# Changes to a minibinder against a mannose-6-phosphate isomerase domain protein

The target is a mannose-6-phosphate isomerase type II C-terminal domain-containing protein from Thermoprotei.

Target sequence: MIPRRIIDQAAKVSFSGDFIVFELYRKFIKRKRSLRINSIIIKPGKKIERNIERNYEHIYYVVEGVGKVECPELGKTMLLEPLLLMYIPVALKHTITNTGTTNLHIIDLILVG

Starting binder sequence: DEDEDEDEDEEDEDEEEEALDQQRRAYRKLFRNFGHLRNVRFVFLDDVDPEVARAMYARAAAALRVLERVLRRERRREERRRR

Predicted structure:
């Protein structure tokens, strides 16, 4: 078992039957800027809804798996595949769906400020 | 190796153990793919001005370099524990 101290300091677990989110990195930069890096794992056929609570910019890096990002406000759907890097502007609600048969693993680069 | 023995607490629930397993697999996958970060395809959900696209790519590249540093640091910690 990996020591809990490392997990608590470097990662925060958000957990449901559909997906798991781990925090890999958090750094406050001077003047309210911050960078957070999370790992998101979505089970086959499942999805995570991204309701933008703080108007964060997101950059998704697809590590493994296939899926799609749907944005109702733009009427757009974009496919996800490994090594794809996708930018999501502030305040844009969207849904990430795992359309494959294995886990969809995405790194979420969260930029504030 | 001082970190090899874990005092396994009461994480006997299948759900918690599976979450930790998924995290371990995610870390291993990131370490394995580390050298491929600069070969990514950058896409946007909507049409953006080329200047905006370049700025966002620069921000993404900077954030990916931070991720690279974090992953390298964790790899070195793991190697040190193994001797």
């Amino acid at each position: 078992m990996i020591p809990r101290r490392i997990i608590d300091q470097a990662a925060k677990v958000s957990f449901s039957g559909d997906f798991i989110v781990f925090e890999l990195y958090r750094k406050f930069i001077k003047r309210k800027r911050s960078l957070r890096i999370n790992s998101i794992i979505i089970k086959p056929g499942k999805k995570i809804e991204r309701n933008i609570e703080r108007n964060y910019e997101h950059i998704y890096y697809v590590v493994e798996g296939v899926g799609k990002v749907e944005c109702p406000e733009l009427g757009k759907t974009m496919l996800l595949e490994p090594l794809l890097l996708m930018y999501i502007p502030v305040a844009l609600k969207h849904t990430i769906t795992n359309t494959g048969t294995t886990n969809l693993h995405i790194i979420d680069l969260i930029l504030v400020g | 190796d001082e970190d090899e023995d874990e005092d396994e607490d009461e994480e006997d629930e299948d759900e918690e153990e599976e979450a930790l397993d998924q995290q371990r697999r995610a870390y291993r996958k990131l370490f394995r793919n580390f050298g491929h970060l600069r070969n990514v395809r950058f896409v946007f959900l909507d049409d953006v001005d080329p200047e905006v696209a370049r700025a966002m790519y620069a921000r993404a590249a900077a954030a990916l370099r931070v991720l690279e540093r974090v992953l390298r640091r964790e790899r070195r910690r793991e190697e040190r524990r193994r001797r």

All structures and changes in binding described here were predicted by computation, and none was measured.

## Round 1: Glu6Arg

Glu6 lay in the acidic opening stretch of the binder's first helix. The starting design, which served as the parent (the best design so far), could not be placed reliably on the target, so this residue had no known partner. When Glu6Arg was introduced, predicted binding held steady. The placement stayed uncertain despite the reversed charge, and the parent was kept.

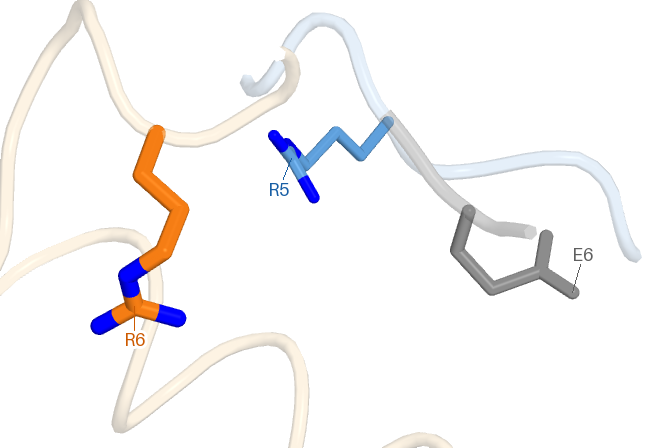
Glu6Arg near target Arg5, with the old binder laid onto the new pose, the old side chain gray, the new one orange and target residues blue. In every panel, a dashed line is a polar contact in that particular model; the description keeps to bonds found in a majority of the models.

## Round 2: Leu45Val

Leu45, in the loop after the binder's strand, likewise had no assignable contacts. Given Leu45Val, the variant was expected to equal the parent in binding. Shortening this hydrophobic side chain left the docking unresolved, and the change was dropped.

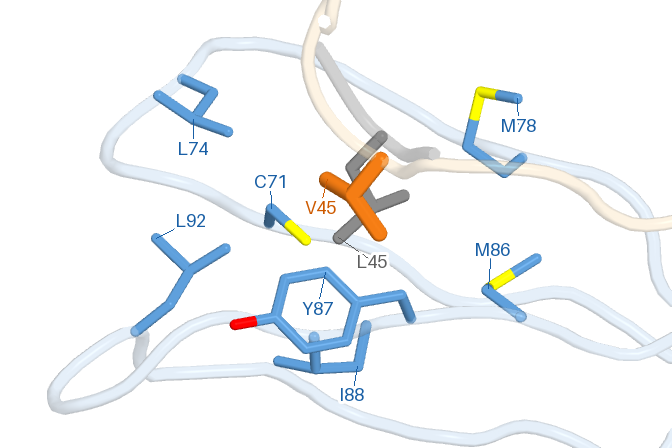
Leu45Val with target residues including Leu74, Met78 and Ile88.

## Round 3: Leu20Phe/Val43Ala

Leu20 sat in the binder's first helix and Val43 in its strand, neither with a defined partner. Taken together, the changes appeared neutral for predicted binding. Enlarging one side chain while trimming the other produced no dependable model of the complex, and neither change was retained.

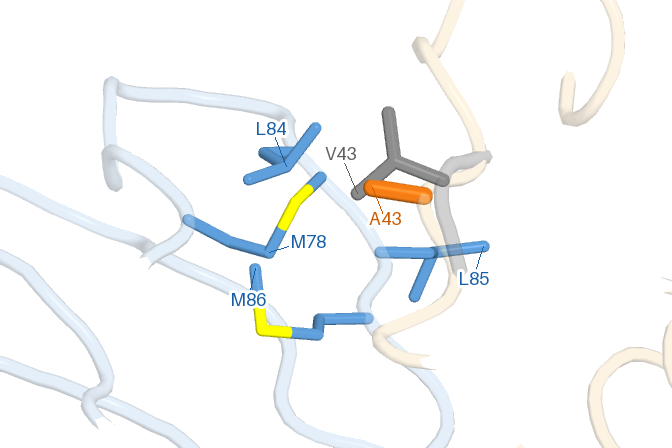
Val43Ala with target Met78, Leu84, Leu85 and Met86.

## Round 4: Phe42Ser/Phe44Gln

This round replaced two aromatic binder residues whose contacts were unknown, Phe42 in the strand and Phe44 just beyond it, with polar ones. With both changes in place, predicted binding stayed level. The binder still had no settled position, and the parent stood.

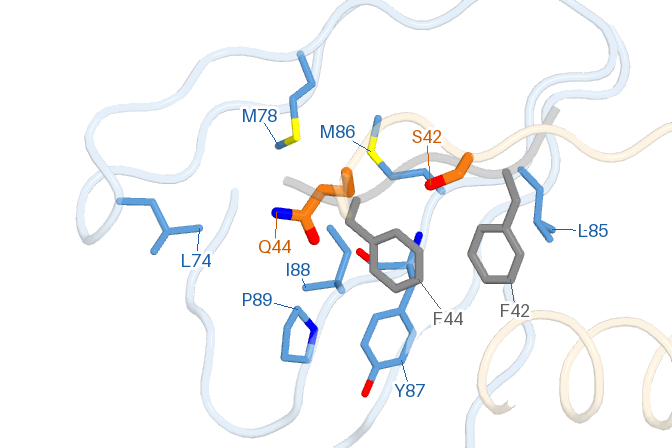
Phe42Ser/Phe44Gln with target residues including Leu85, Met86 and Tyr87.

## Round 5: Arg24Trp/Phe44Trp

Arg24 in the binder's first helix and Phe44 in the loop had no established contacts. Given two tryptophans in their place, the variant was expected to match the parent. Trp44 lay against target Tyr87, while Trp24 only grazed target Pro3. Contacts could now be described, but they brought no predicted advantage, and the pair was set aside.

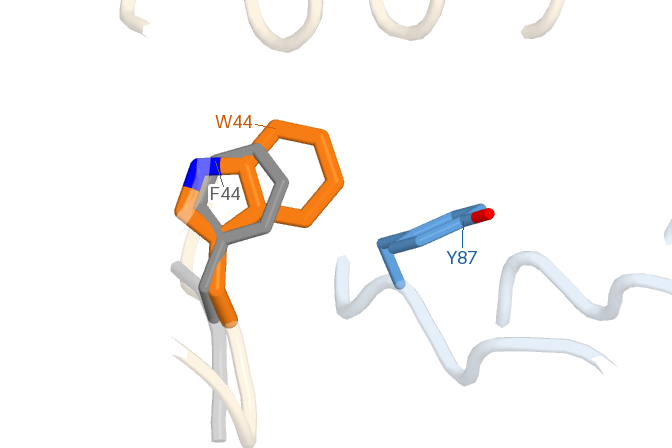
Phe44Trp with target Tyr87.

## Round 6: Gln22Pro

Gln22 was another residue of the binder's first helix without an identifiable partner. Taken on its own, Gln22Pro appeared to leave predicted binding unchanged. Proline usually disrupts a helix, but with both designs poorly placed there may have been little interface to lose. The parent was kept.

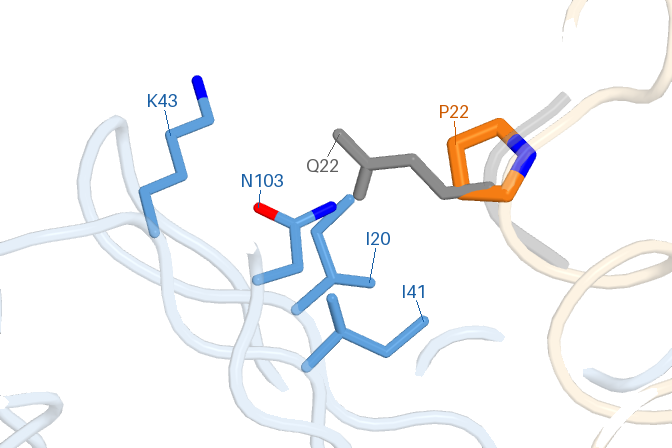
Gln22Pro with target Ile20, Ile41, Lys43 and Asn103.

## Round 7: Phe42Met

Phe42, in the binder's strand, had no contacts that could be trusted in the parent. When Phe42Met was introduced, predicted binding improved greatly. Met42 nestled against target Ile59, Leu85 and Tyr87, a hydrophobic patch on the target's strands. A flexible, unbranched side chain probably fitted where a rigid ring could not, whereas the serine tried earlier, alongside Phe44Gln, would have offered little nonpolar surface. This variant became the parent.

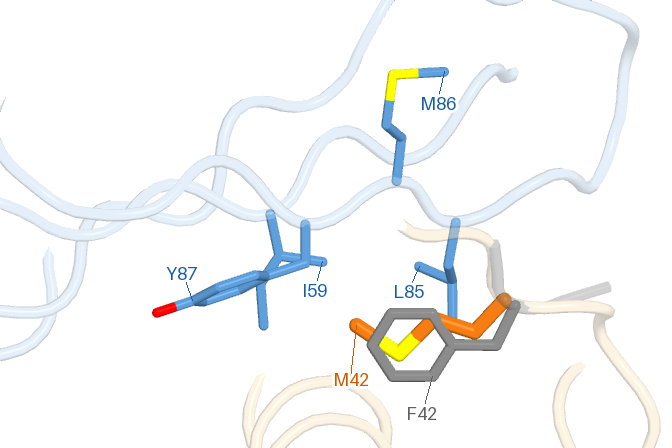
Phe42Met with target Ile59, Leu85, Met86 and Tyr87.

## Round 8: Lys29His/Phe44Tyr

Lys29, in the binder's first helix, lay against target Glu64 and formed a salt bridge with it, while binder Phe44 rested on target Tyr87. Given both changes, the variant was expected to fall short of the parent.

His29 instead touched target Val63 and hydrogen-bonded to its backbone, and Tyr44 stayed on Tyr87. Binder Tyr27 and Ala60 lost their packing with target Ile7 and Leu85, respectively. Giving up the salt bridge was a plausible cost, since histidine is shorter and mostly uncharged, but the tyrosine's new hydroxyl could not be excluded. Both changes were discarded.

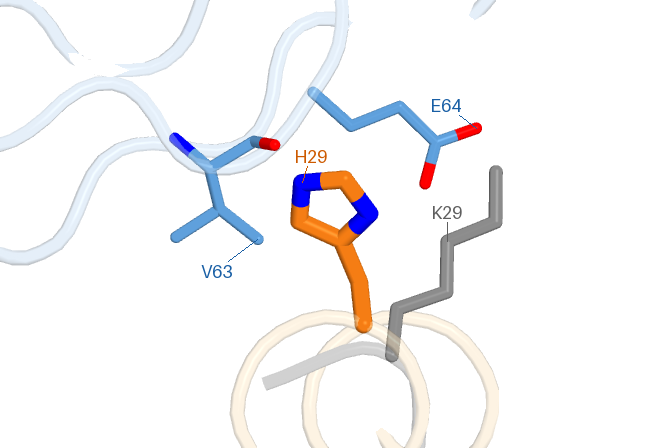
Lys29His with target Val63 and Glu64.

## Round 9: Phe34Leu/Met56Leu

Phe34, in the binder's first helix, made no consistent target contact, and Met56, in the second helix, leaned on target Tyr87. Taken together, the two leucines appeared to favor predicted binding.

Leu34 brushed target Tyr61, and Leu56 kept the Tyr87 contact. Elsewhere, binder Leu20 gained packing with target Ile7, Asn33 with target Leu83, and Val43 with target Met78. The binder may have seated itself more snugly, though neither change could be credited separately. Both were carried forward in the new parent.

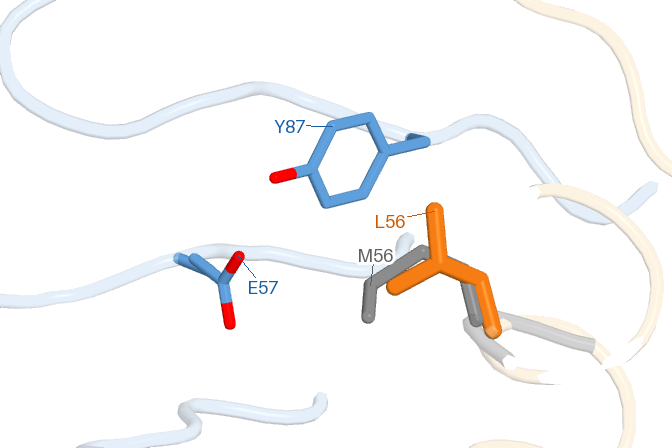
Met56Leu with target Glu57 and Tyr87.

## Round 10: Glu16Ser/Leu64Tyr

Glu16, in the binder's first helix, just reached target Phe15, while Leu64, in the second, packed against target Tyr61 and Leu109. When the two changes were introduced, predicted binding declined sharply.

Ser16 skimmed target Lys12, and Tyr64 met target Tyr61, Leu85 and Ile107, but no longer Leu109. Binder Leu30 came away from target Val63, and Arg41 from target Leu84. Binder Leu45 gained target Ile88, while Arg81 approached the like-charged target Arg4. The bulky tyrosine may have wedged the surfaces out of alignment, although its effect was not separated from the serine's. The parent stood.

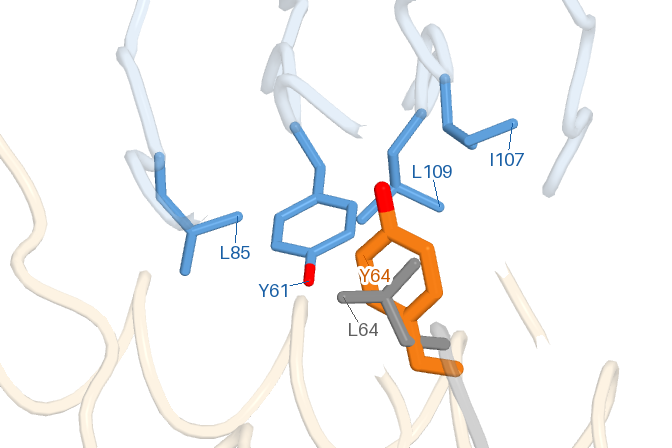
Leu64Tyr with target Tyr61, Leu85, Ile107 and Leu109.

## Round 11: Phe44Met

The ring of binder Phe44 rested on target Tyr87. Given Phe44Met, the variant was expected to fall far short of the parent, and it was rejected.

Met44 still touched Tyr87, and binder Leu20 lost target Ile7, which hardly explained so large a drop. A flat ring perhaps covered the tyrosine better than a flexible chain could. The earlier variants at this position all carried second changes, so they neither confirmed nor ruled out this reading.

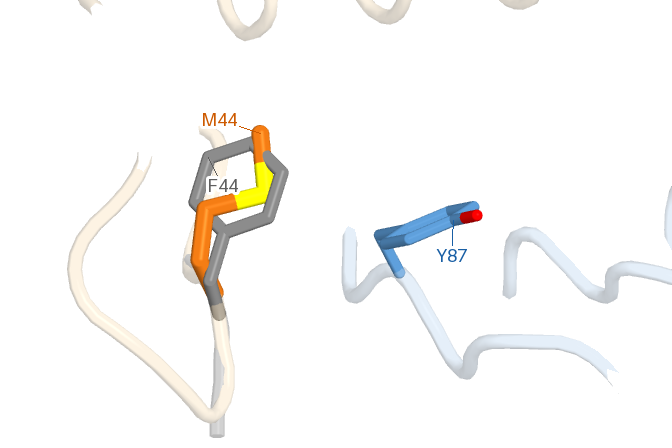
Phe44Met with target Tyr87.

## Round 12: Glu78Ile

Glu78, late in the binder's second helix, made only glancing contact with target Arg4. Taken on its own, Glu78Ile appeared neutral for predicted binding. Ile78 lay against target Asp8, a poor partner for a hydrophobic group. Binder Leu20 and Glu74 lost target Ile7 and Pro3, respectively, while binder Arg24 moved away from the like-charged target Arg4. These small effects may have cancelled, and the parent was kept.

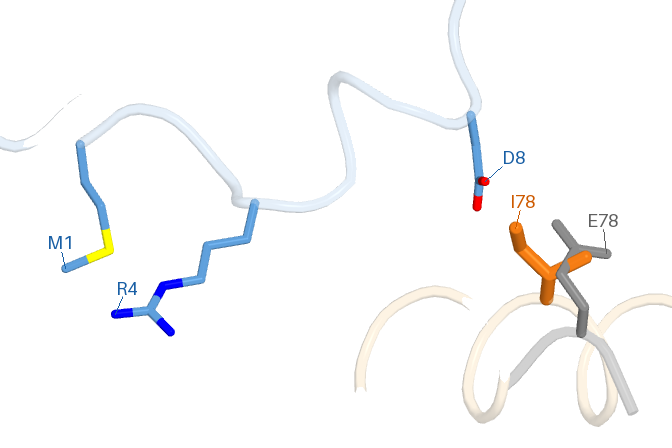
Glu78Ile with target Met1, Arg4 and Asp8.

## Round 13: Glu15Asp

Glu15, in the binder's first helix, had no lasting contact with the target. When it was shortened to aspartate, predicted binding held steady. Asp15 kept the charge and also found no partner, so the change was not adopted. Binder Leu20 again lost target Ile7 at no apparent cost, suggesting that this contact mattered little.

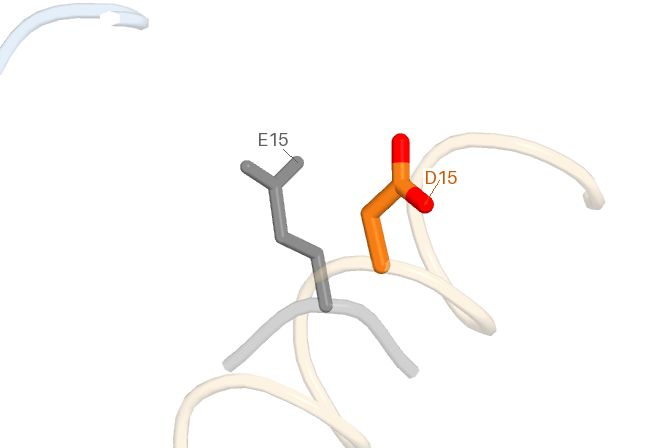
Glu15Asp with the old binder laid onto the new pose and no target residue close enough to draw.

## Round 14: Val43Ala

Binder Val43 now packed against target Met78, Leu84 and Met86, and its backbone hydrogen-bonded to that of target Leu85 and Tyr87. Given Val43Ala alone, the variant was expected to equal the parent. Ala43 lost the packing but preserved the hydrogen bonds. This position therefore seemed to contribute mainly through strand pairing, which needs no particular side-chain contact. Valine was retained.

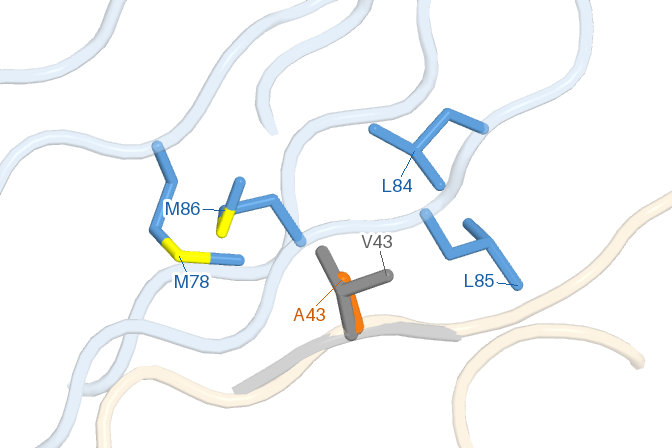
Val43Ala with target Met78, Leu84, Leu85 and Met86.

## Round 15: Arg41Ile

Arg41, in the binder's strand, formed a salt bridge with target Glu81, lay along target Leu84 and shared a backbone hydrogen bond with target Leu85. Taken on its own, Arg41Ile appeared to disfavor predicted binding strongly.

Ile41 packed against target Leu85, Met86 and Tyr87, and the backbone bond to Leu85 passed to binder Met42. Binder Val40 lost target Tyr61, Leu83 and Leu85, while Val43 gained target Tyr87 and Phe44 gained target Lys76. The strand had apparently slipped out of register, suggesting that the arginine's charge and reach helped align it. The change was rejected.

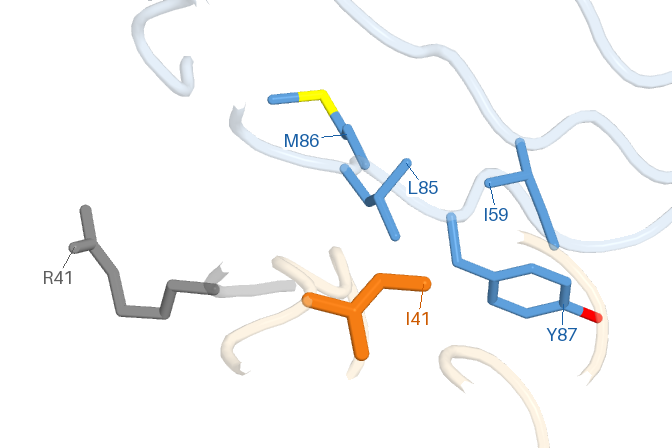
Arg41Ile with target Ile59, Leu85, Met86 and Tyr87, the old binder laid onto the new pose.

## Round 16: Ala61Met

Ala61, in the binder's second helix, made no regular contact with the target. When Ala61Met was introduced, predicted binding improved.

Met61 touched target Leu85 only lightly. In the first helix, binder Gln22 gained packing with target Ile20, Arg24 with target Ile2, and Ala26 with target Ile41, although Asn33 lost target Leu83. The benefit was probably indirect, with the larger side chain adjusting how the helices sat. This variant became the parent.

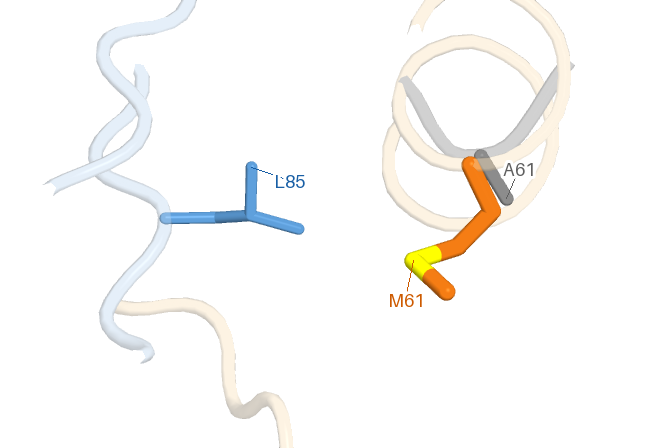
Ala61Met with target Leu85.

## Round 17: Arg77Glu

Arg77, in the binder's second helix, lay close to the like-charged target Arg5. Given Arg77Glu, the variant was expected to match the parent. Glu77 removed that pairing but found no stable partner. Binder Leu20 gained target Ala11, while Ala19 and Gln22 lost target Ile20 and Gln23 lost target Phe22. The repulsion may have been weak, or its relief offset by these losses. The parent was kept.

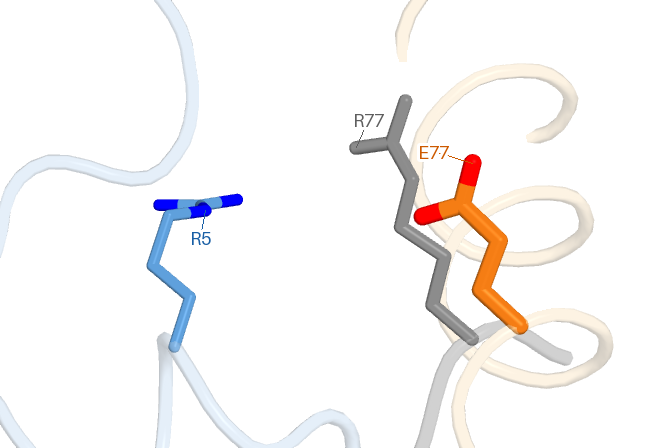
Arg77Glu with target Arg5.

## Round 18: Leu30Ser/Arg59Ile

Leu30, in the binder's first helix, packed against target Val63 and Ile107. Arg59, in the second, formed a salt bridge with target Glu57 and lay against target Leu111 and the like-charged Arg33. Taken together, the changes appeared to disfavor predicted binding heavily.

Ser30 kept Val63 and hydrogen-bonded to target His105 but lost Ile107, while Ile59 retained only Leu111. Binder Ala19 and Gln22 left target Ile20, and Ala26 left target Ile41. Lost hydrophobic packing, the lost salt bridge or both could have been responsible. Neither change was kept.

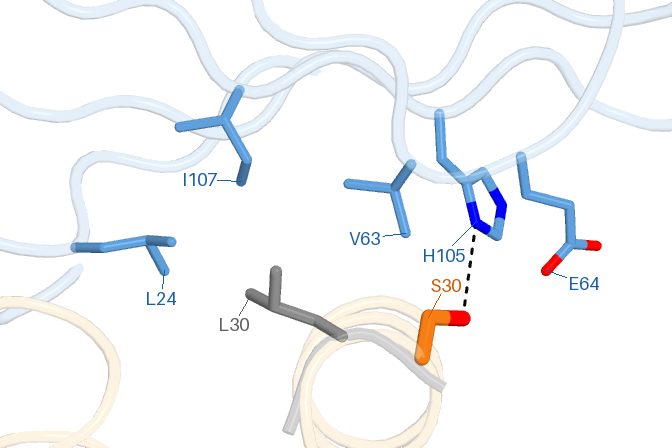
Leu30Ser with target Leu24, Val63, Glu64, His105 and Ile107.

## The final design

The best design was the parent from round 16, carrying Phe34Leu/Phe42Met/Met56Leu/Ala61Met. It had a confidently modelled interface and was predicted to bind far better than the start.

Final binder sequence: DEDEDEDEDEEDEDEEEEALDQQRRAYRKLFRNLGHLRNVRMVFLDDVDPEVARALYARAMAALRVLERVLRRERRREERRRR

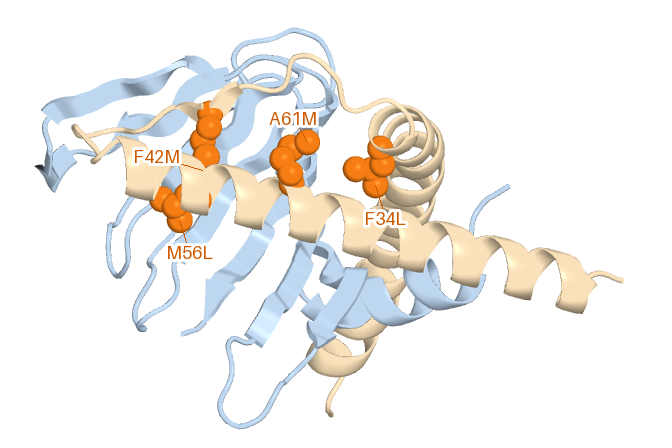
The whole final complex, with the target pale blue, the binder pale orange and side chains that differ from the start as orange spheres.

## What this target wants from a binder

The predictions favored a binder strand, residues 41 to 43, paired with the target backbone at Leu83, Leu85 and Tyr87. Single changes gave the clearest evidence here: arginine at binder position 41 to reach target Glu81, methionine at 42 for target Ile59, Leu85 and Tyr87, and phenylalanine at 44 against Tyr87. Position 43 tolerated alanine.

In the binder's helices, the predictions favored methionine at 61 and, as a pair, leucines at 34 and 56. Paired changes also suggested, less firmly, keeping leucines at 30 and 64 against the target's hydrophobic strands, with Lys29 and Arg59 meeting target Glu64 and Glu57.

The changes to avoid, by these predictions, were isoleucine at binder position 41 and methionine at 44, and possibly extra bulk at 64 or a small polar residue at 30. The changes tried at outlying positions 15, 77 and 78 made little predicted difference.